A helical minibinder against a Brachybacterium thioesterase

The target is a hotdog fold thioesterase from Brachybacterium. The site on it is largely helical, a surface of small and nonpolar side chains with charged residues nearby. The binder is a helical miniprotein of 94 residues. All structures and binding outcomes described here come from computation, and none has been measured.

Target sequence: MTSTDPHETSADDQAAAALAAGALHGTLSETMGMRCVRLGPDGGEMTMPVEGNLQPAGLLHGGATIALAETIGSMAALLQARAVHGDEALAVGTSISATHHRSGRSGIVTAHCRALHLGRQVASYLVEVVDEQERLLSTIQVSTMLLPPRG

Starting binder sequence: SRSAEELARLAKRIFLQPVDRREAREALDFVVDLLAEGRLSESEQEMAAGALLYLVRRIGKGEDVDFDSILEKLRGIPPSDGLAAAIEEVERLR

Structure prediction before any mutation:
Amino acid sequence: MTSTDPHETSADDQAAAALAAGALHGTLSETMGMRCVRLGPDGGEMTMPVEGNLQPAGLLHGGATIALAETIGSMAALLQARAVHGDEALAVGTSISATHHRSGRSGIVTAHCRALHLGRQVASYLVEVVDEQERLLSTIQVSTMLLPPRG
Amino acid sequence: SRSAEELARLAKRIFLQPVDRREAREALDFVVDLLAEGRLSESEQEMAAGALLYLVRRIGKGEDVDFDSILEKLRGIPPSDGLAAAIEEVERLR
């Protein structure tokens, strides 16, 4: 799935985000209120509410932020795996590294995922999580391995 | 609703694993009928439109699919951006 015009959300990115919403049904991501806005092999955008995802002091749980980043990174990686190895390919996460710069307090947070590297065997992503004022809350790097179809 | 649950299961199936062409052909009829019934919420319409686009691309041209009939069934449905893109792909493959 690729964009045909850099100034427009591609039909492919919209379709992937809409199908991802179905895939999140009945999962932890749905329980946490995650919503996929855009999705392609080069990244995408997901949102999550702060409410329902609090740590004991009443701030956005850092682990919930990591779960959001892992979700968008893993879905983008699956699309990359399919693009390079065919529709039956898989992607698996290999590492996640997070730095939390600012606490989330309320409202909706947005994860902006972009590819750092799109290879045939590995894909890595940078995820920046911001609040409604676009202040950077967390930076997460998600690394994945792309697996050809089993034979 | 029950239709929404079935649509979500299909979207999950398509997203996580490819369907073969025969499965895609059967799923296409289900998705077109759902869209034509006009009872989907806005978010369900988006999901059905995404599924439609994926399925027609998976199926491609073939004697076992009547794209003209699909376009007729979808006539008059106010298209969202997603549905418009899916219809355009059906027209391209026709």

In the starting model, Phe15 on the binder's first helix lies among target residues Leu19, Ala20, Ala23, Leu39, Met75 and Leu78. From the same helix, Ala8 meets target His25, Ala11 and Ile14 meet target Leu19, and Lys12 rests against target Ala23. Binder Ile14, Phe15 and Leu16 form backbone hydrogen bonds to target Arg82, and Pro18 in the following loop lies against target Asp87 and Glu88. On the binder's third helix, Met47 covers target Ala21 and Gly22, while Arg57 forms a salt bridge with target Asp12. Each round alters the template, meaning the leading design at that point.

Round 1 makes G82Y in the binder's fifth helix, and predicted affinity falls sharply. The glycine has no persistent contact with the target, whereas the tyrosine rests on target Ala18. Binder Glu46 also gains a salt bridge to target Arg35, and binder Leu53 meets target Ala15. These changes suggest that the bulky ring shifts the binder into a less favorable placement, despite the new contacts. The starting design remains the template.

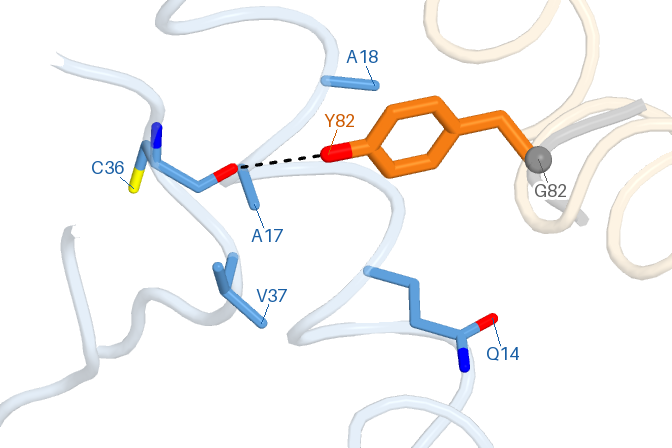
G82Y near target Gln14, Ala17 and Ala18, with the earlier binder overlaid on the new pose, the old residue in gray, the new in orange and target residues in blue. In every panel, a dashed line is a polar contact in that particular model; the text follows the consensus of the predictions, so the two can differ.

Round 2 brings A51V+R57Y to the third helix, and the variant is predicted to bind more weakly. Valine, like alanine, only grazes target Leu19. Tyrosine gives up the arginine's salt bridge for marginal contact with target Ala11 and Asp12. Elsewhere, binder Lys12 gains a hydrogen bond to the backbone of target His25, and binder Tyr54 meets target Leu19. The lost charge pair is a plausible cause, although neither substitution is tested alone.

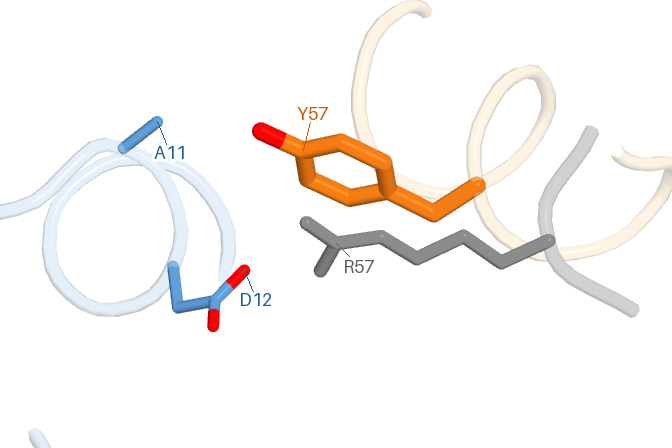
R57Y beside target Ala11 and Asp12.

With A11L+L53E in round 3, the modelled interface deteriorates severely. In the template, binder Ala11 sits against target Leu19, and Leu53 on the third helix skims target Ala11, Asp12 and Ala15. The variant cannot be placed reliably on the target, so its contacts are unknown. Leucine may crowd a tight space, or glutamate may be repelled by target Asp12.

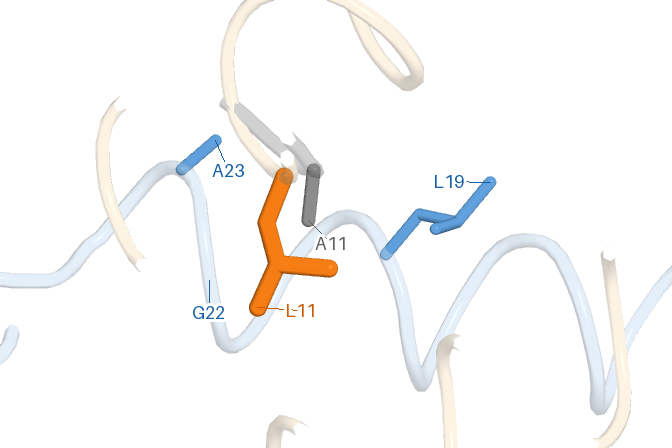
A11L with target Leu19, Gly22 and Ala23.

Round 4 tries A11S alone, and predicted affinity falls steeply. Serine keeps the alanine's contact with target Leu19, so the contacts do not explain the loss. One possibility is that its hydroxyl gives up water without finding a hydrogen-bonding partner on this nonpolar surface.

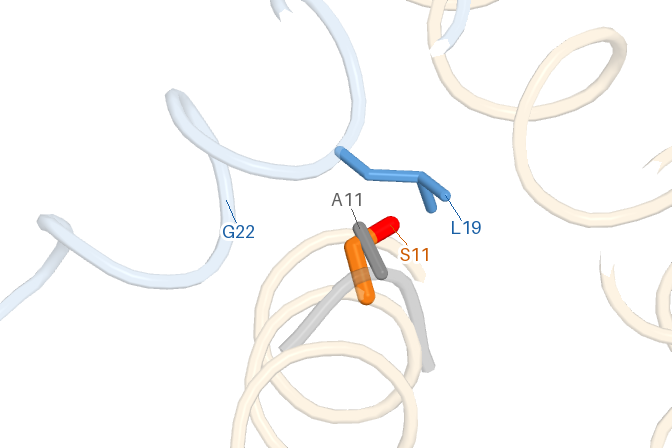
A11S next to target Leu19 and Gly22.

The round 5 variant, Q17H+M47V, is predicted to bind more weakly. In the loop after the binder's first helix, histidine brushes target Arg82 just as glutamine does. At binder position 47, valine retains target Gly22 but loses Ala21. The short, branched side chain may lack methionine's reach, though this round alone cannot assign the loss.

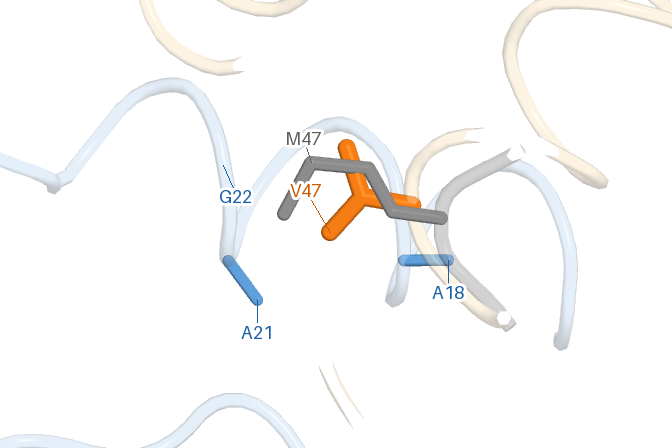
M47V facing target Ala18, Ala21 and Gly22.

Round 6 places E46A in the third helix, and the modelled interface improves. Both glutamate and alanine make only glancing contact with target Ala18, leaving the gain without an evident cause. Alanine favors helices, and it may also spare the cost of holding a charge beside a nonpolar patch. The E46A design becomes the template.

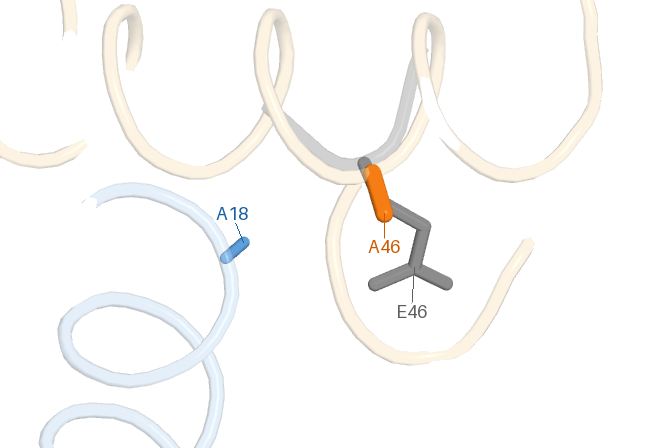
E46A alongside target Ala18.

Round 7 takes Q17H by itself, and predicted affinity is essentially unchanged. The light contact with target Arg82 persists, and a new salt bridge between binder Arg58 and target Asp87 brings no net benefit. Although the template now differs, this points to M47V as the likelier liability in round 5. The histidine is not kept.

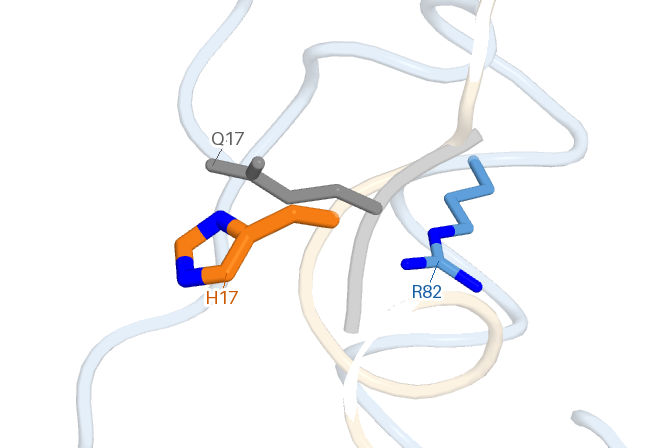
Q17H near target Arg82.

In round 8, G50A gives a design that is predicted to bind more tightly. Glycine at this third-helix position scarcely reaches target Ala15 and Leu19, while alanine sits against both. The added methyl group probably fills a small hydrophobic gap and may steady the helix as well. G50A joins E46A in the template.

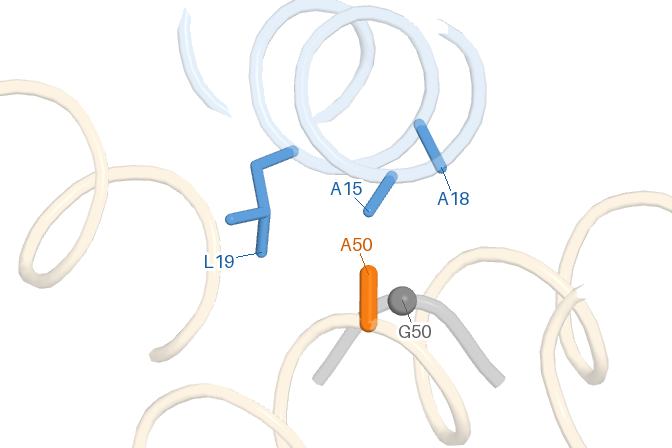
G50A opposite target Ala15, Ala18 and Leu19.

Round 9 makes L53Y, and the modelled interface is about as good as before. Leucine lightly touches target Asp12 and Ala15, whereas tyrosine lies against target Ala11 and Ala15 and hydrogen-bonds to Asp12. The cost of stripping water from the polar groups may offset these additions. The template keeps its leucine.

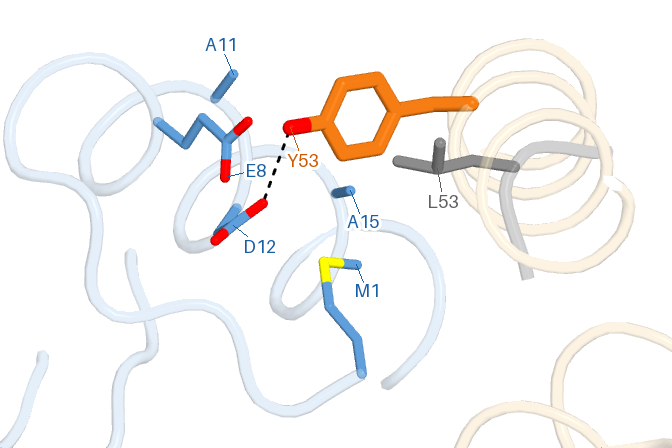
L53Y with target Ala11, Asp12 and Ala15.

E88R, made in the binder's fifth helix in round 10, leaves predicted affinity about level. Neither glutamate nor arginine holds a lasting contact with the target, which probably explains why reversing the charge matters so little. The substitution is not carried forward.

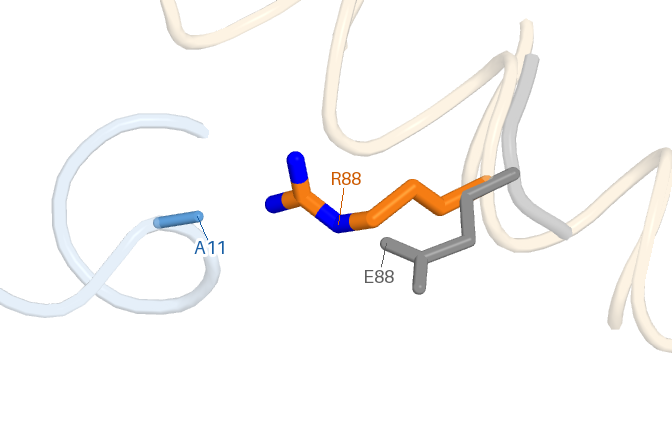
E88R shown with target Ala11.

Round 11 combines K12N+D81E, and the design is predicted to bind far more weakly. Asparagine preserves the lysine's contact with target Ala23, and on the binder's fifth helix glutamate grazes target Gln14 as aspartate does. The contacts therefore offer no explanation. Asparagine is less suited to a helix than lysine, but the two substitutions cannot be separated here.

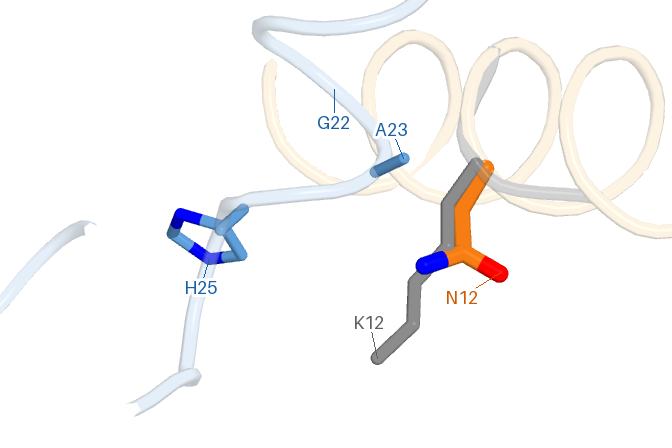
K12N beside target Gly22, Ala23 and His25.

After A85V in round 12, predicted affinity hardly moves. Valine on the fifth helix turns a marginal contact with target Ala11 into a fuller one, perhaps too peripheral to count for much. The template is unchanged.

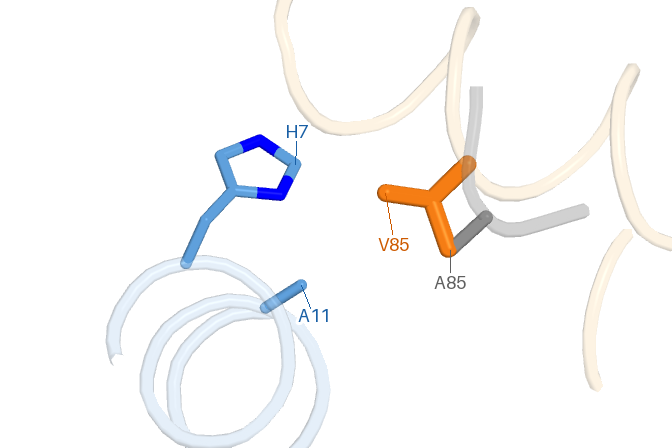
A85V near target His7 and Ala11.

Round 13 introduces M47F, and the modelled interface deteriorates greatly. Phenylalanine contacts target Gly22 but loses Ala21, and binder Ala11 moves from target Leu19 to Gly22. The rigid ring appears to disturb the seating of the first helix. Since valine also loses target Ala21, methionine's flexible, unbranched shape seems to matter more than hydrophobicity alone.

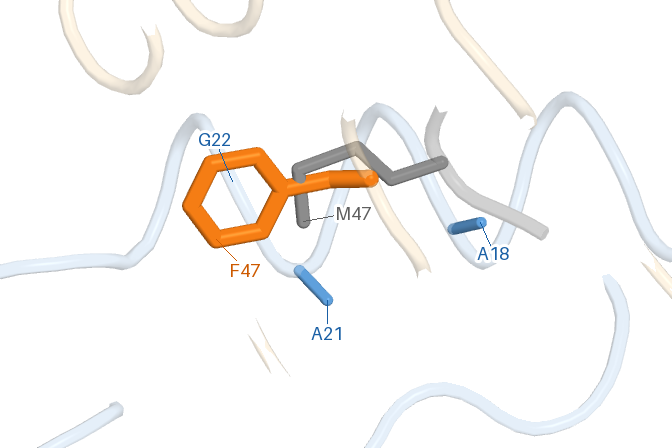
M47F facing target Ala18, Ala21 and Gly22.

With F15H in round 14, predicted affinity falls. Histidine keeps the contacts with target Ala20, Ala23 and Met75 and the backbone hydrogen bond to target Arg82, but loses Leu19 and Leu39. A smaller, more polar ring probably fills this hydrophobic pocket less well, and phenylalanine stays.

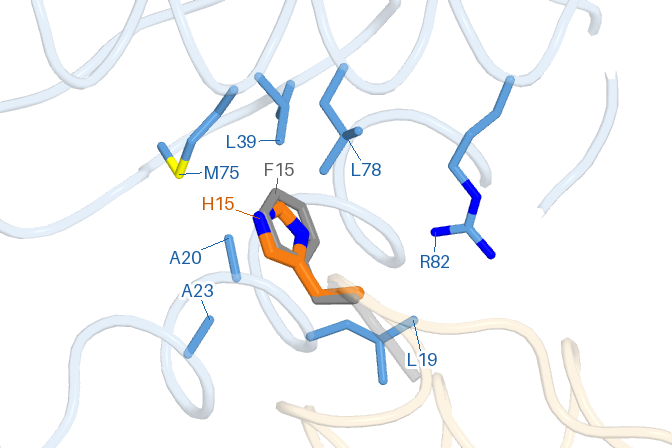
F15H among target Leu19, Ala20, Ala23, Leu39, Met75, Leu78 and Arg82.

Round 15 makes A8I+L16M in the first helix, and predicted affinity rises. In the current template, binder Ala8 only skims target Gly22, whereas isoleucine rests against both Gly22 and His25. Binder Leu16 has faint contact with target Leu78 and Arg82, while methionine settles on target Ala23. Both substitutions plausibly bury more nonpolar surface, but neither can be credited alone. They are carried forward together.

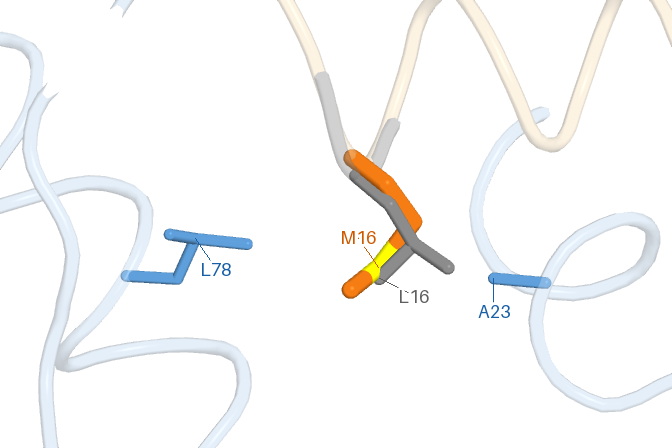
L16M with target Ala23 and Leu78.

The best design overall is A8I+L16M+E46A+G50A. It is predicted to bind much more tightly than the starting binder, and its interface is modelled with confidence.

Final binder sequence: SRSAEELIRLAKRIFMQPVDRREAREALDFVVDLLAEGRLSESEQAMAAAALLYLVRRIGKGEDVDFDSILEKLRGIPPSDGLAAAIEEVERLR

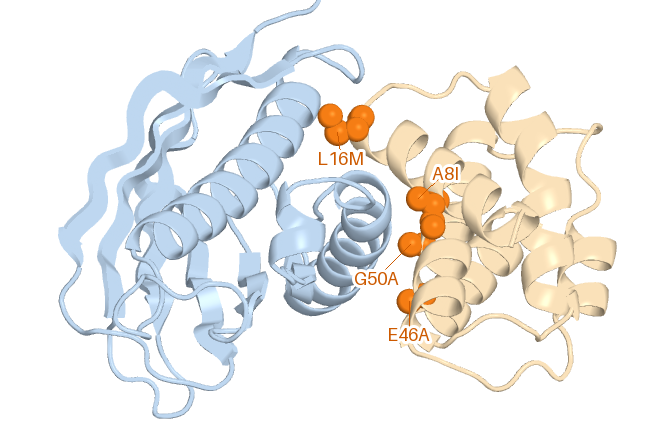
The whole final complex, with the target in pale blue, the binder in pale orange and the side chains of A8I+L16M+E46A+G50A as orange spheres.

For this target, the predictions favor a closely fitted nonpolar face against the helix that runs through target Ala15 to Ala23. On the binder's first helix, that means a hydrophobic aromatic ring at Phe15, a small nonpolar side chain at Ala11, and Ile8 and Met16 as a pair. Binder Lys12, Ile14 and Pro18 keep their contacts in the final model, along with the backbone hydrogen bonds from Ile14 and Phe15 to target Arg82. On the third helix, the predictions favor flexible Met47, alanine at positions 46 and 50, and probably Arg57 paired with target Asp12.

They disfavor serine at binder position 11, histidine at 15, tyrosine at 82, and phenylalanine or probably valine at 47, as well as the pairs A11L+L53E, A51V+R57Y and K12N+D81E. Extra contacts from binder positions 53 and 85 bring no clear predicted gain, which suggests that fit at the nonpolar center of the site counts for more than added contact around its edge.